The site on the bacterial XisI protein posed a problem of mixed chemistry. Exposed aliphatic and aromatic side chains lay among acidic and other polar groups, so a binder had to cover the greasy patches without stranding the charges beside them. Every effect on binding described here, like every structure, was computed rather than measured.

The target sequence was: MNELEKYRSAIKVILTEYYEIANIQVTENREVEASDRLAFDETRDQYLWFRFGWEGKKQIKYIIMYLCIKNGKIWVETDATNFCVVDDLLSAGIPQSDIVLGFHHPSKRELTEFAIA

The starting design, a 94-residue minibinder, was: MKFTEKQKKAVKLVLKIVGREKFKEENGKPPYSQDNYEDLALSPKEVKKIDKWVEEMLDILEEKFGEEVIKALNKGLDALEKLLKKLAKEIKKQ

The binder's first helix lay across target Y18, I21 and F83, with binder K16 and R20 forming salt bridges to target D88 and D87. A long loop ran past target D79, F103 and F114, and the second helix met target L90 and S91. A script chose each round's substitutions and applied them to the best design so far, which I call the working design.

In round 1, the Q34H, Y37Q and A41F variant was predicted to associate with the target far less readily than the start. In the binder's loop, Q34 had hydrogen-bonded to the backbone of target D79 and rested against F103, Y37 had grazed target H104, and A41 had touched target F114. The variant could not be placed reliably, so I could not assign blame.

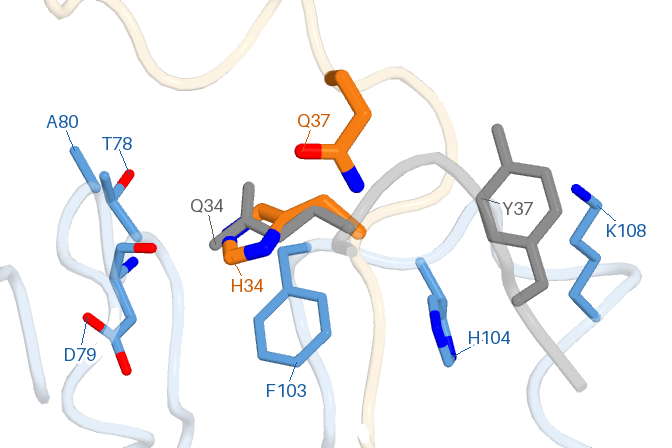
Q34H and Y37Q near target D79, F103 and H104, with old side chains in gray, new ones in orange and target residues in blue. Here and below, any dashes link polar atoms that lie close in one sampled model; the text follows the consensus of the predictions, so the two can differ.

Following Q34E and A88V in round 2, modelled binding was far weaker. Glutamate would put a negative charge beside target D79, a plausible source of repulsion, whereas binder A88 in the third helix had no steady contact. With no trustworthy complex, that remained an inference.

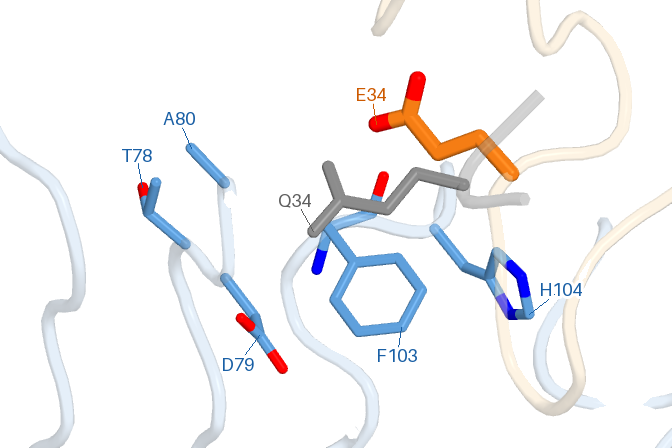
Q34E beside target D79, F103 and H104.

For round 3, the prediction was that L13I and Q34S greatly weakened binding. Binder L13 had nestled against target Y18, I21 and F83. Isoleucine branches closer to the backbone and might fit that patch differently, while serine might fall short of target D79, but no dependable structure emerged to test either idea.

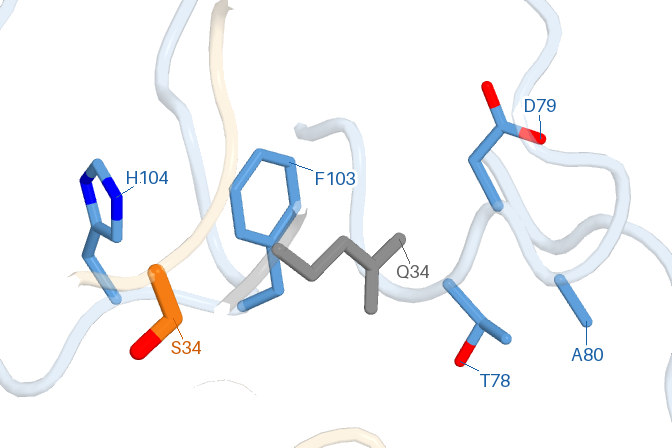
Q34S with target D79, A80 and F103.

If I had to sum up the computed effect of round 4's L13Y, Q34M and V47F, it would be much worse. Methionine gave up the amide that had bonded to target D79. The aromatic rings demanded more room, at position 13 and where binder V47 had met target D87, L90 and S91. Crowding was possible, although the variant's placement was uncertain.

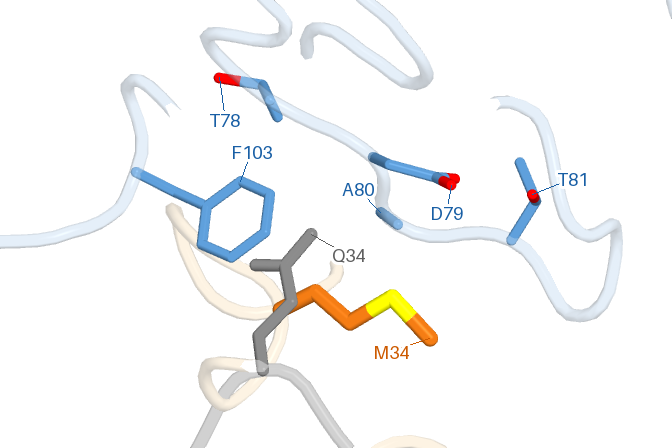
Q34M near target D79, T81 and F103.

Round 5's Y37H and A41Y variant was one to drop, predicted to bind far worse and lacking a convincing docked position. As in round 1, the binder lost Y37 while gaining a ring where A41 had touched target F114, so the two effects could not be separated.

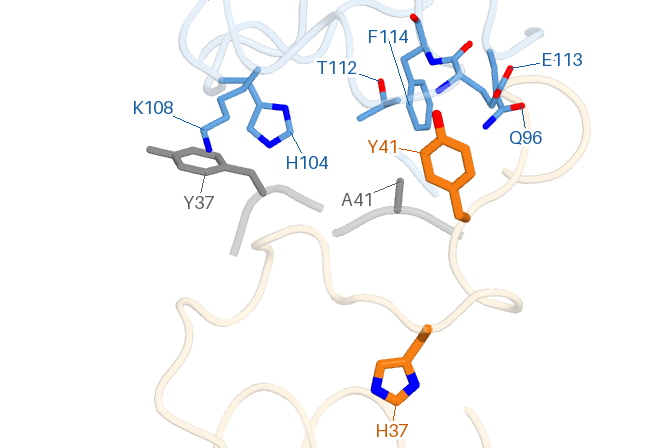
Y37H and A41Y, laid onto the earlier design's pose, near target H104, K108 and F114.

When A41I, N74E and G76S were made in round 6, predicted binding went up. Where alanine had reached only target F114, isoleucine also reached V86 and L101, spanning a hydrophobic patch. Binder E74 and S76 merely brushed target Q25, and binder Y32 left target C84. I suspected that the isoleucine mattered most, though it was not tested alone. All three entered the working design.

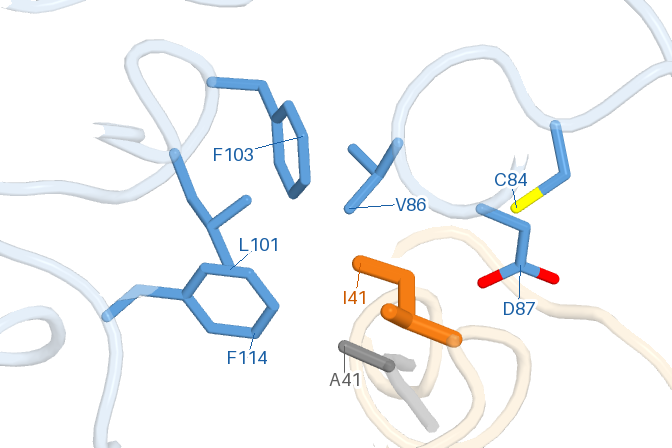
A41I among target V86, L101 and F114.

In round 7, the I17A and S76G variant was expected to associate about as readily as the working design. Alanine in the first helix kept target N82 but lost F83, while position 76 still skimmed target Q25. Binder E81 gained a hydrogen bond to target N82, perhaps helping to offset losses such as binder K16's salt bridge. Neither substitution was kept.

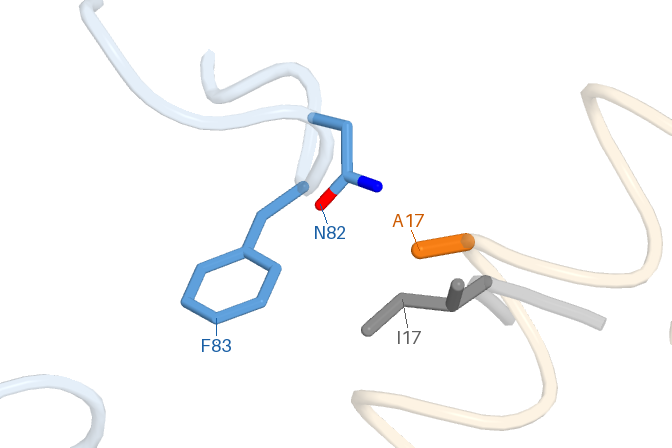
I17A beside target N82 and F83.

Following A10S and L40D in round 8, the binder was predicted to hold about as strongly as before. Serine sat against target I21 just as alanine had, suggesting that either small residue fitted. Loop position 40 made only glancing contact with target C84 in both forms. The working design stayed as it was.

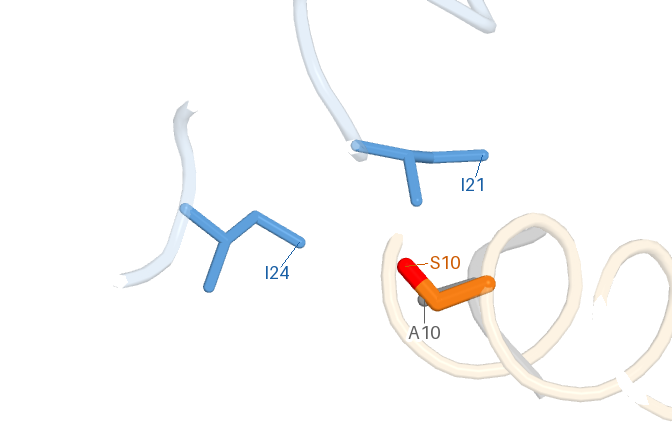
A10S beside target I21 and I24.

The forecast for round 9 was that K9M, D35A and K75R sharply weakened binding. Binder K9 in the first helix had formed a salt bridge with target E17, which methionine cannot do. Binder D35 had no steady partner and K75 scarcely reached target Q25, so the lost bridge was my first suspect, but there was no reliable complex to inspect.

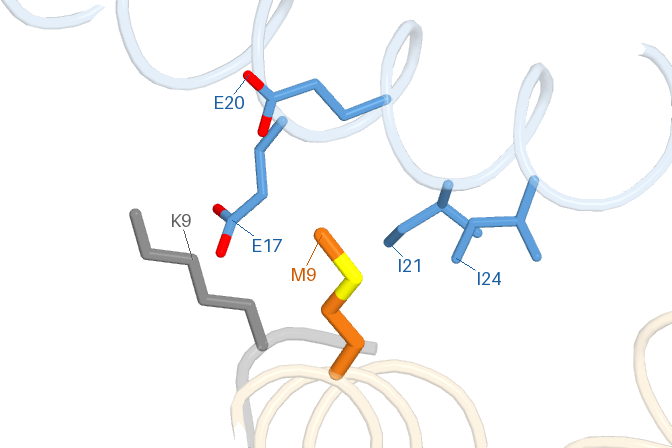
K9M near target E17, E20 and I21.

In a word, the prediction for round 10's I17N, L73T and E81N was worse. Asparagine 17 lost target F83, threonine 73 traded a backbone hydrogen bond to target Q25 for contact with I24, and position 81 drifted from target N82. Binder V47 also slipped off target L90 and S91. Since round 7 had tolerated losing the F83 contact, that alone seemed an insufficient explanation.

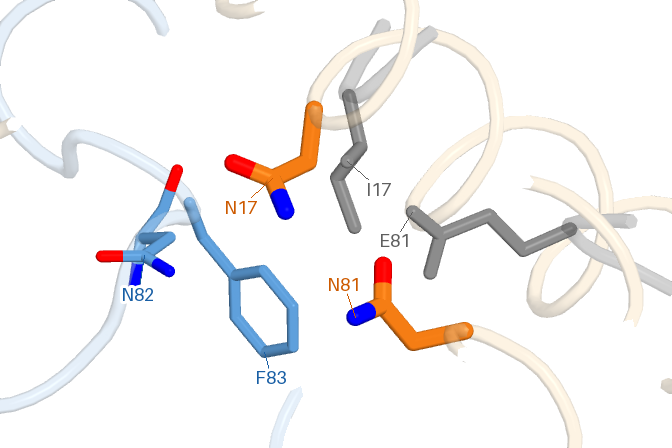
I17N and E81N with target N82 and F83.

Round 11's K9Y, E38L and D51L variant was discarded, with far poorer computed binding and no credible placement. It removed the charge paired with target E17, the loop glutamate lying against target H104, and the second helix's hydrogen bond to target S91. Greasier side chains probably suited these polar partners badly.

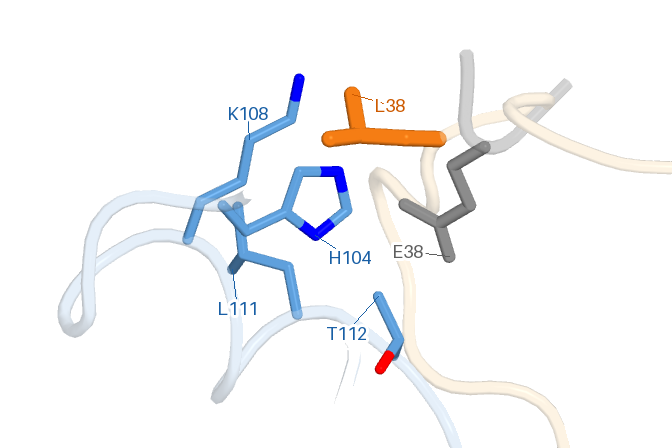
E38L, laid onto the earlier design's pose, near target H104 and K108.

With E38D and V47A in round 12, predicted binding rose substantially. Aspartate, a methylene shorter than glutamate, stayed against target H104 and added a hydrogen bond to it. Alanine gave up valine's contacts with target D87, L90 and S91, and binder D51 lost its bond to S91. A better-placed carboxylate seemed the likelier source of the gain, and both substitutions were carried forward.

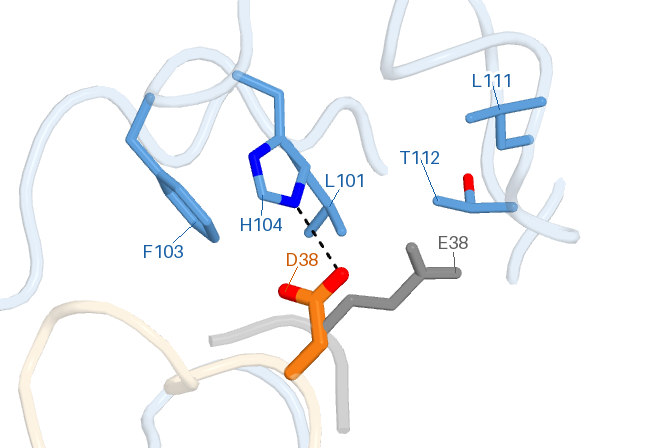
E38D beside target F103 and H104.

In round 13, the K9N and Y37W variant was modelled as associating far less readily. By now binder Y37 lay among target D79, C84, V86 and F103, hydrogen-bonding to D79 and the backbone of V85. Tryptophan preserved the packing but, lacking the hydroxyl, made neither bond. Asparagine meanwhile forfeited the salt bridge to target E17, so either loss could have been responsible.

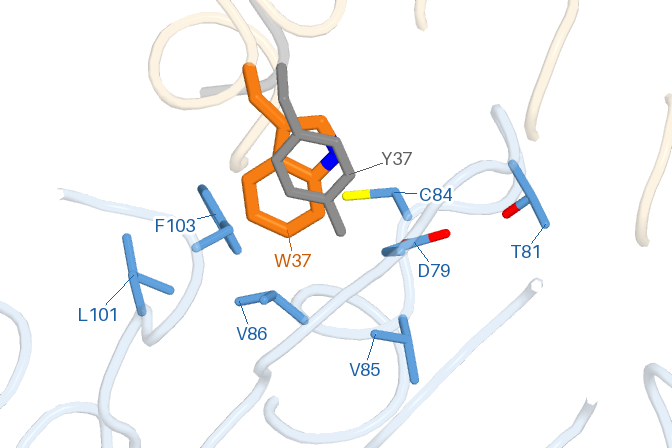
Y37W among target D79, C84, V85, V86 and F103.

Following L42S and A47V in round 14, the binder was predicted to bind more strongly. Serine kept the loop's backbone hydrogen bond to target D87 and added one from its side chain, a more natural partner for a carboxylate than leucine. The restored valine again covered target D87, L90 and S91. Elsewhere, binder D38 gained a salt bridge to target K108, and binder I41 regained target L101. Both substitutions joined the working design.

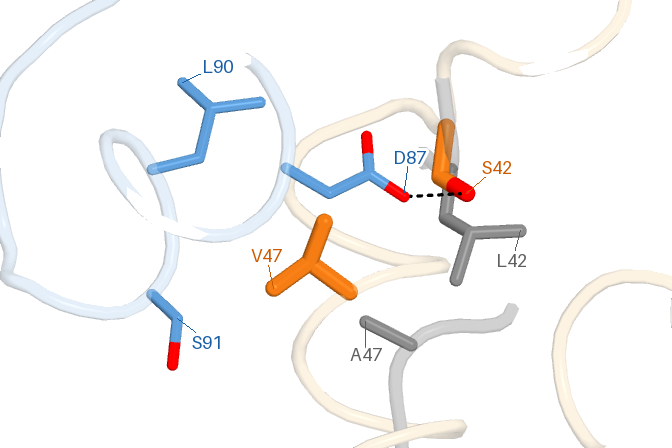
L42S and A47V with target D87, L90 and S91.

For round 15, the expectation from the model was that D51Y and E74H greatly weakened binding. Tyrosine looked attractive locally, replacing a hydrogen bond to target S91 with packing there and bonds to target D88, while histidine found no partner. But the binder shifted, losing contacts with target C84 and N82 and the backbone bond to target Q25. Accommodating the ring may have cost more than it returned.

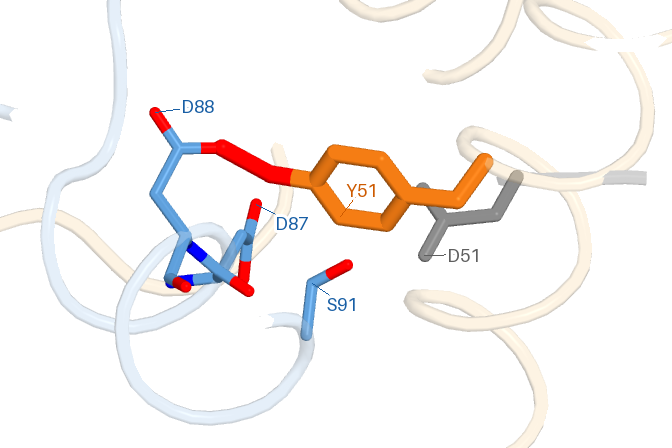
D51Y near target D87, D88 and S91.

My short summary of round 16's L13W and V47R would be far worse, as predicted binding went. Tryptophan lost target Y18, and nearby binder K9 and A10 came away from target E17 and I21, as though the indole had propped up the first helix. Arginine hydrogen-bonded to target S91 but abandoned the hydrophobic contact with L90.

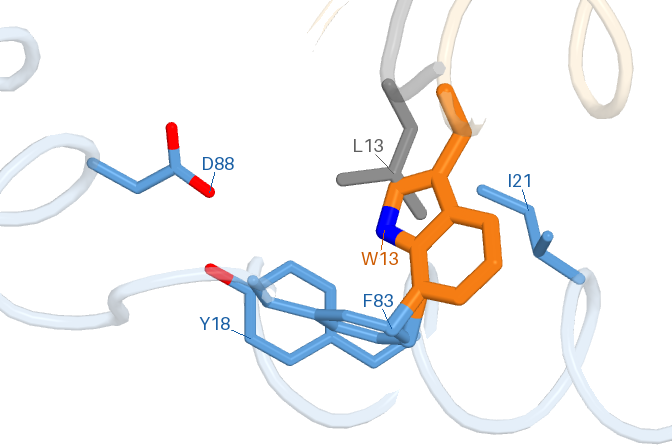
L13W among target Y18, I21 and F83.

Round 17's I17Y and S42H variant was set aside, its modelled binding much poorer. Histidine retained the hydrogen bonds to target D87, so its own contacts did not explain the fall. Tyrosine lay on target N82 instead of F83, and binder K9 lost its salt bridge, again hinting that bulk disturbed the first helix.

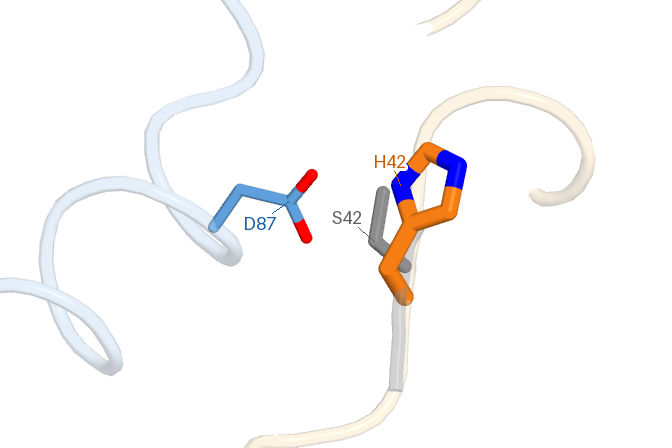
S42H beside target D87.

When I41N, P44S and E81H were made in round 18, predicted binding fell steeply. Asparagine let go of target V86, L101 and F114, understandably for an amide facing a greasy patch, and neighbouring binder L40 and S42 lost contacts too. Serine only grazed target Q96, where proline had sat at the start of the second helix. Position 81 had no steady contact either way.

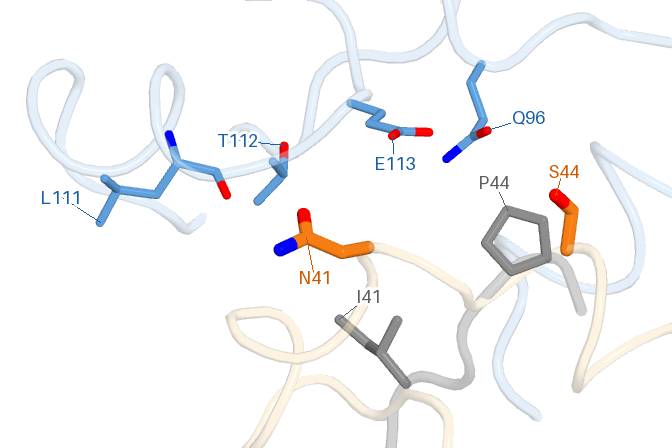
I41N and P44S, with the old binder laid onto the new pose, near target Q96, L111 and T112.

In round 19, the I41W and V47E variant was predicted to associate far less readily. No reliable complex resulted, but tryptophan may have been too large for the patch that isoleucine had filled, and glutamate would have brought a like charge up to target D87.

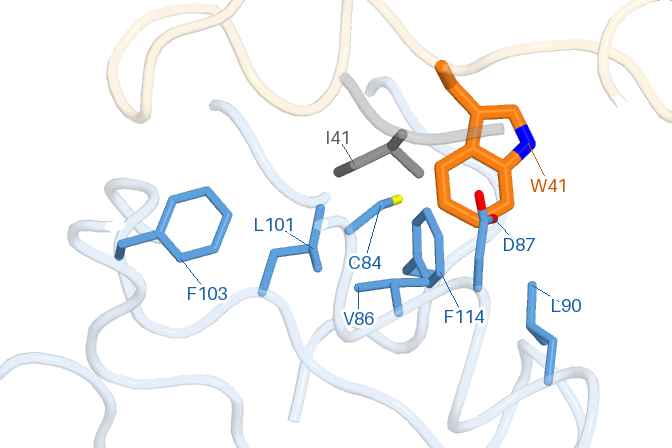
I41W among target V86, L101 and F114.

The best design overall came from round 14 and carried E38D, A41I, L42S, N74E and G76S. Its interface was confidently modelled, and it was predicted to bind far better than the start.

Its sequence was: MKFTEKQKKAVKLVLKIVGREKFKEENGKPPYSQDNYDDLISSPKEVKKIDKWVEEMLDILEEKFGEEVIKALEKSLDALEKLLKKLAKEIKKQ

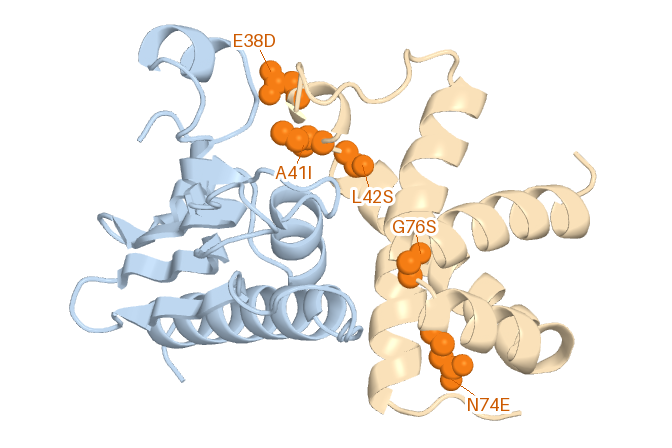
The whole final complex, with the target pale blue, the binder pale orange and side chains that differ from the start as orange spheres.

The predictions favored a binder loop that matched the site's mixed chemistry: tyrosine at 37 to pack and hydrogen-bond around target D79 and V85, aspartate at 38 for target H104 and K108, isoleucine at 41 for target V86, L101 and F114, and serine at 42 for target D87. On the first helix, they favored a small residue at 10 and leucine at 13 against target I21, with binder K9, K16 and R20 answering target E17, D88 and D87, although K16 and R20 were never varied. On the second, V47 and D51 suited target L90 and S91.

The things to avoid were large rings at binder positions 13, 17, 41 and 51, a polar residue at 41, bulk or charge at 47, and loss of K9 or Y37. Every variant replacing binder Q34 also fared badly, though that residue made no steady contact in the final model. Because substitutions always came in groups, each of these preferences remained an inference.